# Recognition of a LexA DNA-binding domain by a helical minibinder

The target is a LexA repressor DNA-binding domain-containing protein from an unclassified Streptomyces, and its partner is a designed minibinder of 92 residues.

Target sequence: MIRLKARGLLILESISSYIAVHGTGPTVREIGVMAGLSSTSSVVYQLAQLEAGGLLVRGTRSWSSVELTGSARRRLAAAQSATATQTPSG

Starting binder: MDPRFRRRLLRILREMFAFAERLAASGSRRGRRAAAILRRAVEQLEALPEGEEPDEEFDDLLTEAFAAFSEATKGMGVAEKFEAELLAPLPQ

The predicted pose of the binder on its target:
Amino acid sequence: MIRLKARGLLILESISSYIAVHGTGPTVREIGVMAGLSSTSSVVYQLAQLEAGGLLVRGTRSWSSVELTGSARRRLAAAQSATATQTPSG
Amino acid sequence: MDPRFRRRLLRILREMFAFAERLAASGSRRGRRAAAILRRAVEQLEALPEGEEPDEEFDDLLTEAFAAFSEATKGMGVAEKFEAELLAPLPQ
Repeated sequence: MIRLKARGLLILESISSYIAVHGTGPTVREIGVMAGLSSTSSVVYQLAQLEAGGLLVRGTRSWSSVELTGSARRRLAAAQSATATQTPSG
Repeated sequence: MDPRFRRRLLRILREMFAFAERLAASGSRRGRRAAAILRRAVEQLEALPEGEEPDEEFDDLLTEAFAAFSEATKGMGVAEKFEAELLAPLPQ
């Protein structure tokens, strides 16, 4: 099982949210902004690792076609459940 | 880590290291820094058993190595070449 680190989880969450709002995947640059990575090479490494690990798939070479796999969605849902058990404000 | 991706990443890091070493040999301080970080990254990846996931320390090291390489090669198009290689479909 692939260990999903904090940066990888943030990238998955960012892509999922972006698709939910826009209907397509974000660009590499947009992912960098959302994940706090200033180097496109660092973003590319993270995306390639997630894709190789079976958490992301693309229909084309463009990241606009990116989708989370079922495994990625389950991991994201589990992480969101864990966050929801934190003490809420207000 | 997927063994095919590991093999590709190792090849790419070694090529980046060789390029950074040539910059360092020509007097580039940024080339020397990039080469030092890339050497550590290559060594750590070589030590990672096939099928095992790298830890966050390794991911941070790679992030630093890629940033240093991009800075050392700014305007040369080399970082972009290696980015494209990282995203290529994995061979069977």

The site centres on the target helix running from Thr40 to Ala52, with Ser39 just ahead of it. Target residues Lys5, Arg7, Arg58 and Trp63 lie around it.

All structures here are computed, and every reported effect rests on a model's assessment of the predicted interface, not on measurement. Each variant is made from, and compared with, the best design so far, called the template.

## 1. S70E

Per the model, S70E probably does not alter affinity for the target. Ser70, on binder helix 3, only grazes target Ser39 and Ser41. Glutamate hydrogen-bonds to both, and to the backbone of Thr40 and Ser41. Two losses may offset this: binder Asp60 gives up its salt bridge to target Arg7, and binder Glu83 its hydrogen bond to Thr40. The change is not kept.

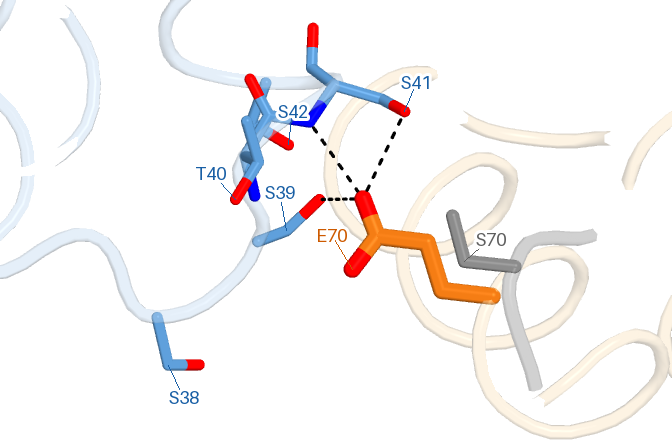
S70E beside target Ser39, Thr40 and Ser41, with the old side chain gray, the new one orange and target residues blue. Each close-up shows one of several predicted models, with close polar atoms joined by dashes; a bond that most other predictions lack is treated as absent in the text.

## 2. E56D+E83R

Predicted binding after E56D+E83R moves downward relative to the template. In the template, Glu56 on helix 3 rests against target Lys5, while Glu83 on helix 4 hydrogen-bonds to target Thr40 and Ser41. The variant cannot be placed reliably, so its contacts are unknown. The start of a helix generally welcomes negative charge, which may make arginine a poor match there. The template stands.

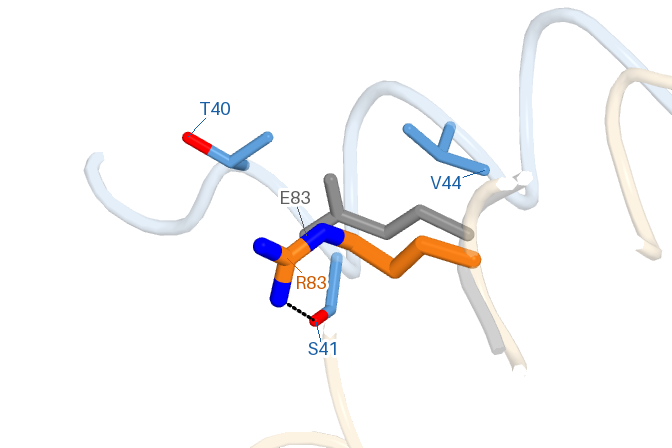
E83R with target Thr40, Ser41 and Val44.

## 3. F66V+L87Y

Versus the template, F66V+L87Y is predicted to bind far worse. Binder Phe66 ordinarily covers target Ser41 and Tyr45, and binder Leu87 fits against target Val44, Ala48 and Trp63. No dependable arrangement emerges for the variant. Valine may be too small for the first surface, or tyrosine too large and polar for the second. Neither is retained.

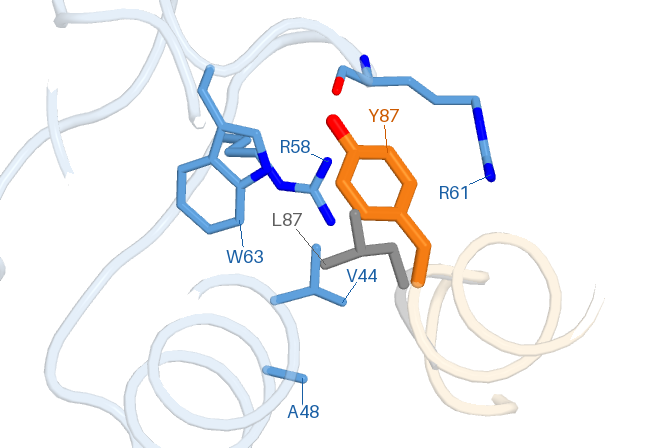
L87Y, with the variant laid onto the earlier design's pose, near target Val44, Ala48, Arg58 and Trp63.

## 4. E53P+A67T

Judged against the template, the E53P+A67T variant's modelled hold is neither firmer nor looser. Proline removes the contact between binder loop residue Glu53 and target Ile2, which therefore seems dispensable. On helix 3, threonine merely brushes target Ser39, as alanine does. The starting design remains the template.

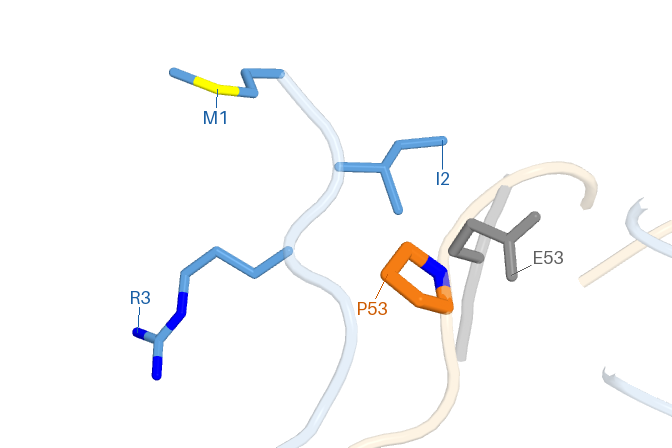
E53P near target Met1, Ile2 and Arg3.

## 5. S70D+L90M

Per the model, S70D+L90M probably boosts affinity. Where serine makes only slight contact, binder Asp70 hydrogen-bonds to target Ser39 and Ser41 and to the backbone of Thr40 and Ser41. A short carboxylate suits the free amide groups of a helix's first turn. In the binder's tail, Met90 gives up leucine's contact with target Ala52.

Binder Asp59 also moves its salt bridge from target Lys5 to Arg7 and gains a hydrogen bond to Gln46. Asp70 is the more plausible contributor, although the pairing prevents proof. Both changes enter the template.

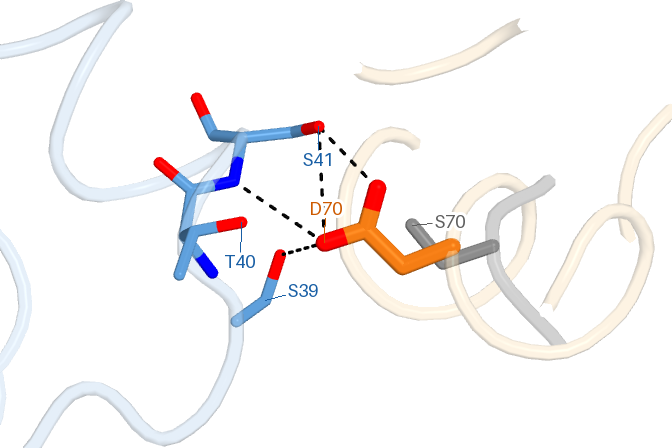
S70D with target Ser39, Thr40 and Ser41.

## 6. T63N+M76E

Computed binding after T63N+M76E moves downward. Thr63, on binder helix 3, hydrogen-bonds to target Arg7 and, through its backbone, to Ser42. Asparagine keeps only glancing contacts, and binder Asp59 switches back from target Arg7 to Lys5. Loop position 76 has no lasting contact with either side chain. The disturbed polar network may explain the decline, though an indirect effect of Glu76 is possible. The pair is dropped.

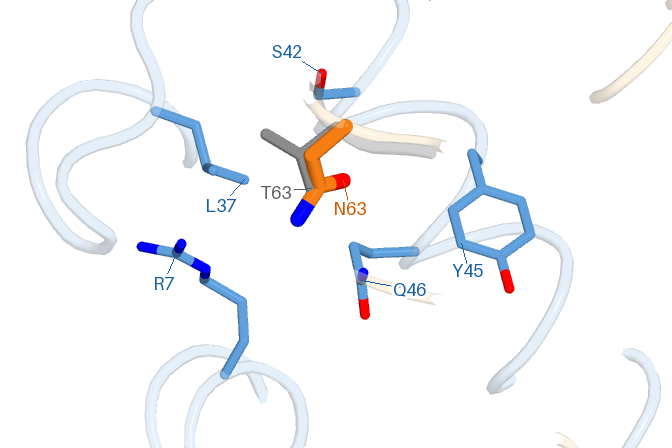
T63N among target Arg7, Leu37, Ser42 and Gln46.

## 7. E15K+E83Y

Versus the template, E15K+E83Y is expected to bind far worse. Position 15, on binder helix 1, stays out of the interface. Binder Tyr83 still lies against target Ser41 and Val44, but makes none of glutamate's hydrogen bonds to Thr40 and Ser41. Packing alone seems insufficient here, although the charge reversal at 15 may contribute. The template is unchanged.

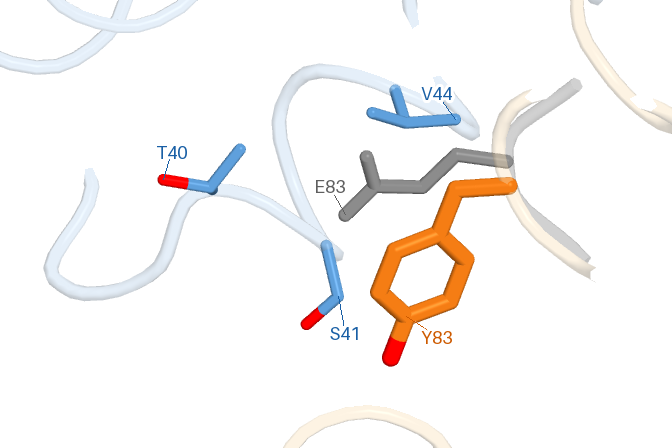
E83Y with target Thr40, Ser41 and Val44.

## 8. L62I

Judged against the template, the L62I variant's predicted hold is firmer. Both isomers pack against target Tyr45 from helix 3, so the visible differences lie nearby. New hydrogen bonds join binder Asp59 to target Gln49, binder Thr63 to target Gln46, and the backbone of binder Ala67 to target Ser42, while binder Phe66 leaves Ser42. Branching closer to the backbone may seat the helix more favorably. Ile62 is carried forward.

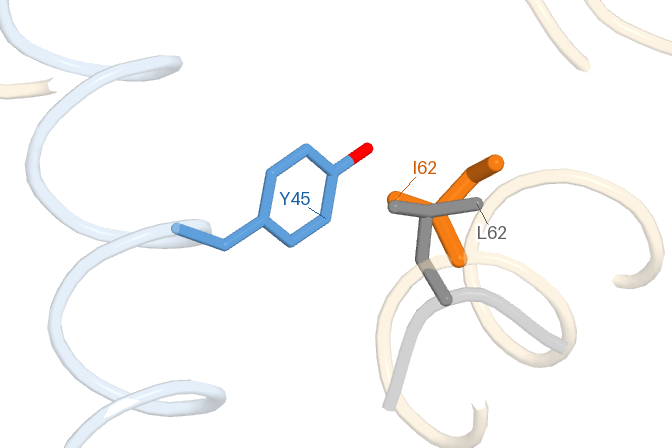
L62I against target Tyr45.

## 9. E53D+I62L

Per the model, E53D+I62L probably lowers affinity. Binder Asp53 engages the target more than glutamate does, touching Ile2 and Arg3 and bonding to the Arg3 backbone. Restored Leu62 still meets target Tyr45, but the hydrogen bonds that came with isoleucine disappear. The extra loop contacts apparently cannot replace them, and the template keeps Glu53 and Ile62.

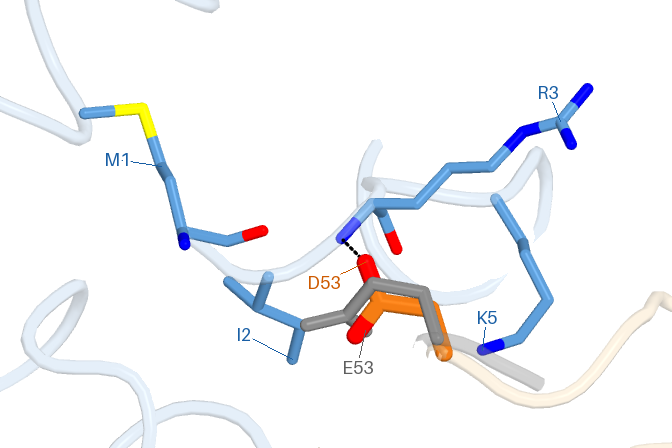
E53D near target Met1, Ile2, Arg3 and Lys5.

## 10. D70K+E83M

Modelled binding after D70K+E83M moves sharply downward. Binder Lys70 loses aspartate's hydrogen bond to target Ser39 and scarcely reaches Thr40. Binder Met83 preserves packing against target Ser41 and Val44, without glutamate's hydrogen bonds. Removing both acids from the start of the target helix, and adding a positive charge, is a likely cause, though the shares cannot be separated. Both changes are discarded.

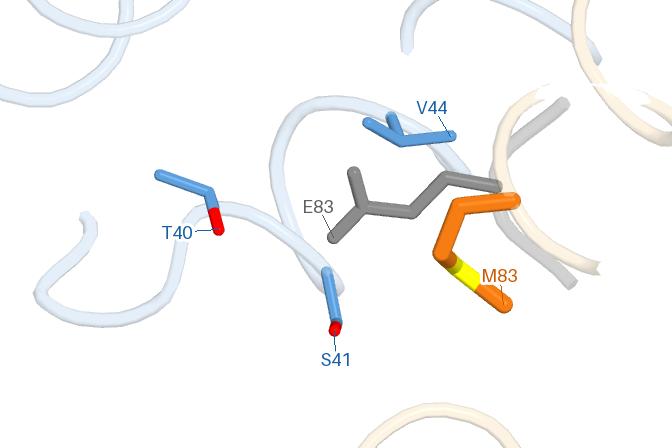
E83M with target Thr40, Ser41 and Val44.

## 11. T63P+D70E

Versus the template, T63P+D70E is predicted to bind far worse. Binder Pro63 loses threonine's hydrogen bond to target Gln46 and lies against Ser42 and Tyr45, its backbone now bonding to Ser41 instead of Ser42. Binder Glu70 loses the bond to target Ser39 and finds no stable partner. Since glutamate is tolerated there in variant 1, distortion of helix 3 by proline is the stronger suspect. The template stands.

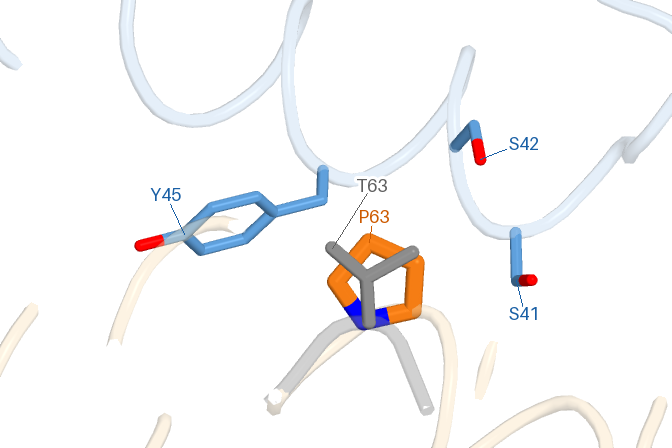
T63P, with the old binder laid onto the new pose, beside target Ser41, Ser42 and Tyr45.

## 12. E56D+T63E

Judged against the template, the E56D+T63E variant's computed hold is much looser. Binder Glu63 keeps the bonds to target Ser42 and Gln46 and adds a salt bridge to Arg7. However, the shorter Asp56 withdraws from target Lys5 and the Ala6 backbone, and binder Asp59 and Ala67 lose their bonds to target Gln49 and Ser42. A long side chain at 63 may unsettle its neighbours at a cost that a salt bridge cannot repay. Neither change is kept.

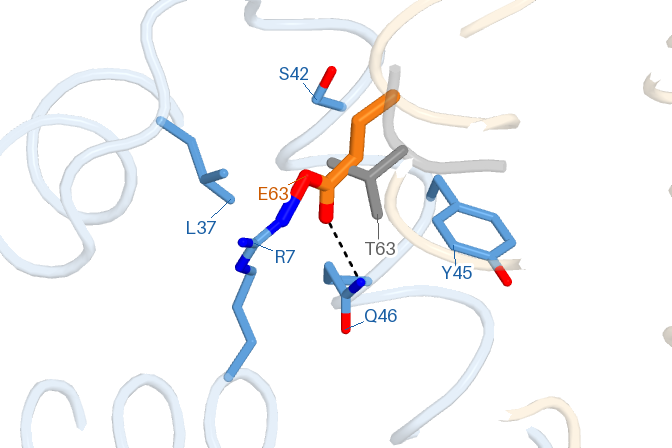
T63E among target Arg7, Ser42 and Gln46.

## 13. M76S

Per the model, M76S probably lowers affinity a great deal. Neither side chain at this binder loop position makes sustained contact with the target, so direct contacts do not explain the result. The hydrogen bonds gained in variant 8, to target Ser42, Gln46 and Gln49, are lost. Methionine may support the binder's own fold, and it stays in the template.

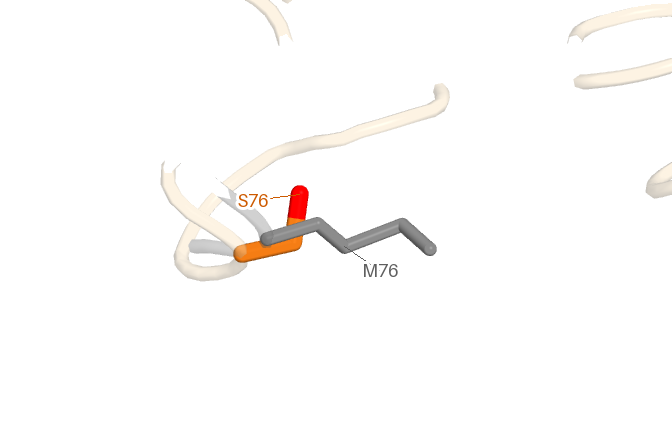
M76S, with no target residue close enough to be drawn.

## 14. F58L+E83D

Predicted binding after F58L+E83D moves upward. Position 58, on binder helix 3, does not engage the target before or after. Binder Asp83 retains a hydrogen bond to target Ser41 and packing against Ser41 and Val44, but gives up the bonds to Thr40 and the Ser41 backbone.

Elsewhere, binder Leu86 gains contact with target Ala48, binder Thr63 with target Arg7, and the backbone of binder Pro54 bonds to target Lys5. A shorter acid, repacking around Leu58, or both may allow a closer fit. Both changes join the template.

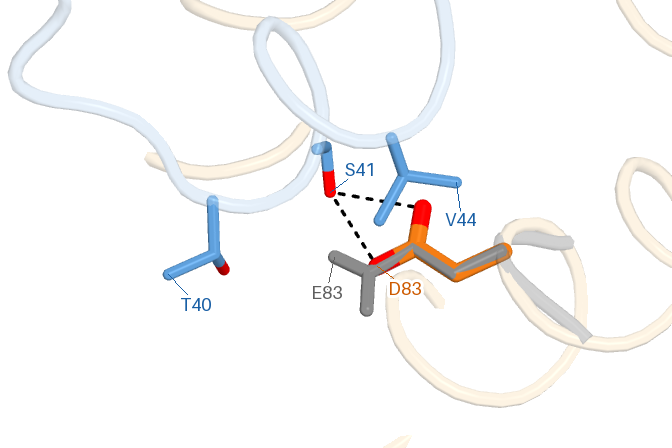
E83D with target Thr40, Ser41 and Val44.

## 15. E53Y+A67L

Versus the template, E53Y+A67L is expected to bind worse. Binder Tyr53, like glutamate, only skims the target. Binder Leu67 reaches target Ser39 but forfeits the backbone hydrogen bond to Ser42, and binder Thr63 loses its packing with target Arg7. Leucine may be too bulky for a place that accepts alanine and, in variant 4, threonine. The pair is set aside.

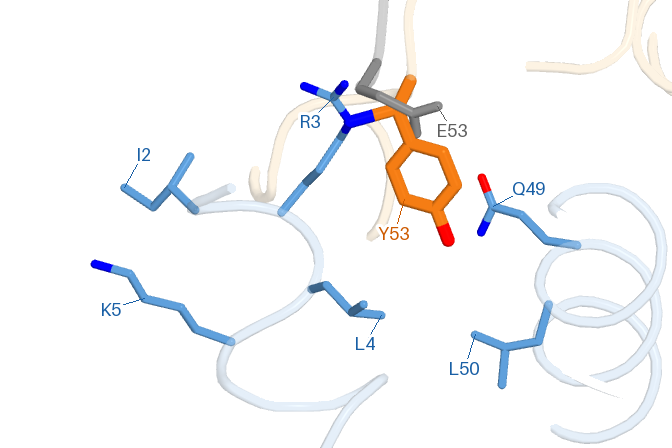
E53Y near target Arg3, Lys5 and Gln49.

## 16. E56D+T63S

Judged against the template, the E56D+T63S variant's modelled hold is about the same. Binder Ser63 preserves the bonds to target Ser42 and Gln46 while losing contact with Arg7. Binder Asp56 trades packing against target Lys5 for a bond to the Ala6 backbone. A small hydroxyl side chain seems sufficient at 63, and the tolerance of Asp56 hints that its partner changes drive the losses in variants 2 and 12. The template is unchanged.

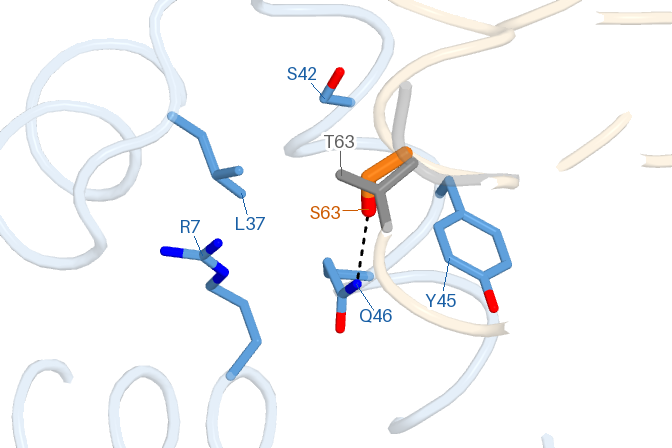
T63S among target Arg7, Ser42 and Gln46.

## 17. I62M+F66A

Per the model, I62M+F66A probably lowers affinity. Binder Met62 still meets target Tyr45, but binder Ala66 no longer reaches that ring and touches only Ser41. Binder Leu86 also loses contact with target Val44. The missing aromatic packing, the loss of isoleucine's shape, or both could be responsible. Neither change is adopted.

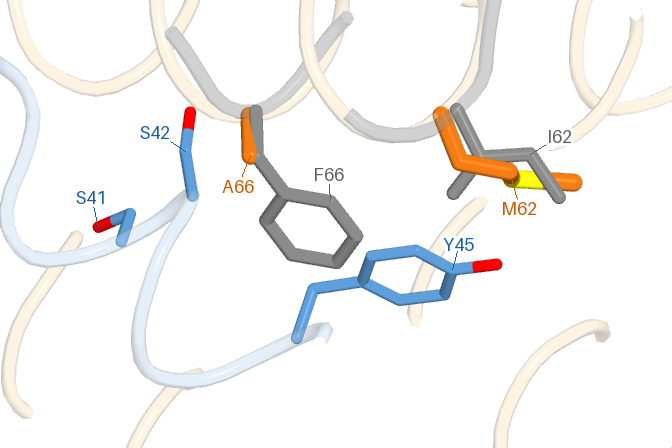
F66A and I62M beside target Ser41, Ser42 and Tyr45.

## 18. F66S+A79L

Computed binding after F66S+A79L moves steeply downward. Binder Ser66 touches target Ser41 and Ser42 but abandons Tyr45, and binder Asp83 no longer packs against Ser41. Position 79, on helix 4, remains at the margin of Ser41. Loss of the phenyl ring is again a plausible cause, though leucine's bulk may add to it. The template stands.

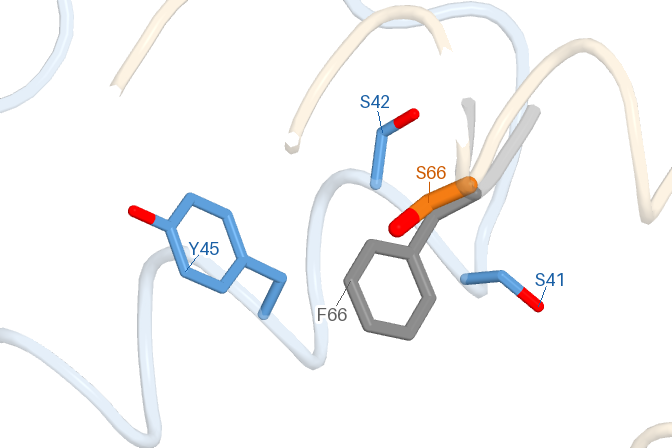
F66S beside target Ser41, Ser42 and Tyr45.

## What the target asks of a binder

The best design is variant 14, which carries F58L+L62I+S70D+E83D+L90M. It is predicted to bind far better than the starting design, with a confidently modelled interface.

Final binder: MDPRFRRRLLRILREMFAFAERLAASGSRRGRRAAAILRRAVEQLEALPEGEEPDEELDDLITEAFAAFDEATKGMGVAEKFDAELLAPMPQ

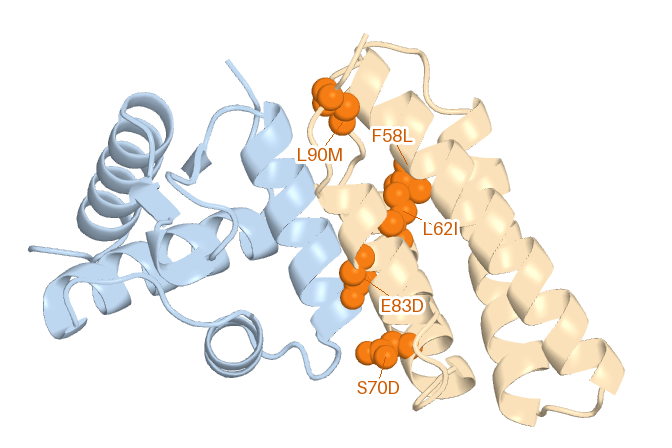
The whole final complex, with the target pale blue, the binder pale orange and side chains that differ from the start as orange spheres.

The predictions favor acids at binder positions 70 and 83, facing target Ser39 to Ser41 at the start of its helix, and the best design has aspartate at both. Further along that helix they favor hydrophobic cover: binder Ile62 and Phe66, joined by Leu9, against target Tyr45, and binder Leu86 and Leu87 over target Val44 and Ala48.

A polar network completes the interface. Binder Asp59 bonds to target Tyr45, Gln46 and Gln49, and binder Asp60 pairs with target Arg7. Threonine or serine at binder position 63 serves target Gln46, and a small residue at 67 appears to let the backbone reach target Ser42.

The predictions disfavor replacing the acids at 70 and 83 with basic or hydrophobic residues, shrinking Phe66, and placing asparagine, proline or glutamate at 63, leucine at 67 or tyrosine at 87, although this evidence comes from paired changes. Added contacts at binder position 53 bring no evident benefit. Single changes favor isoleucine over leucine at 62, and methionine over serine at 76, even though that residue lies outside the interface.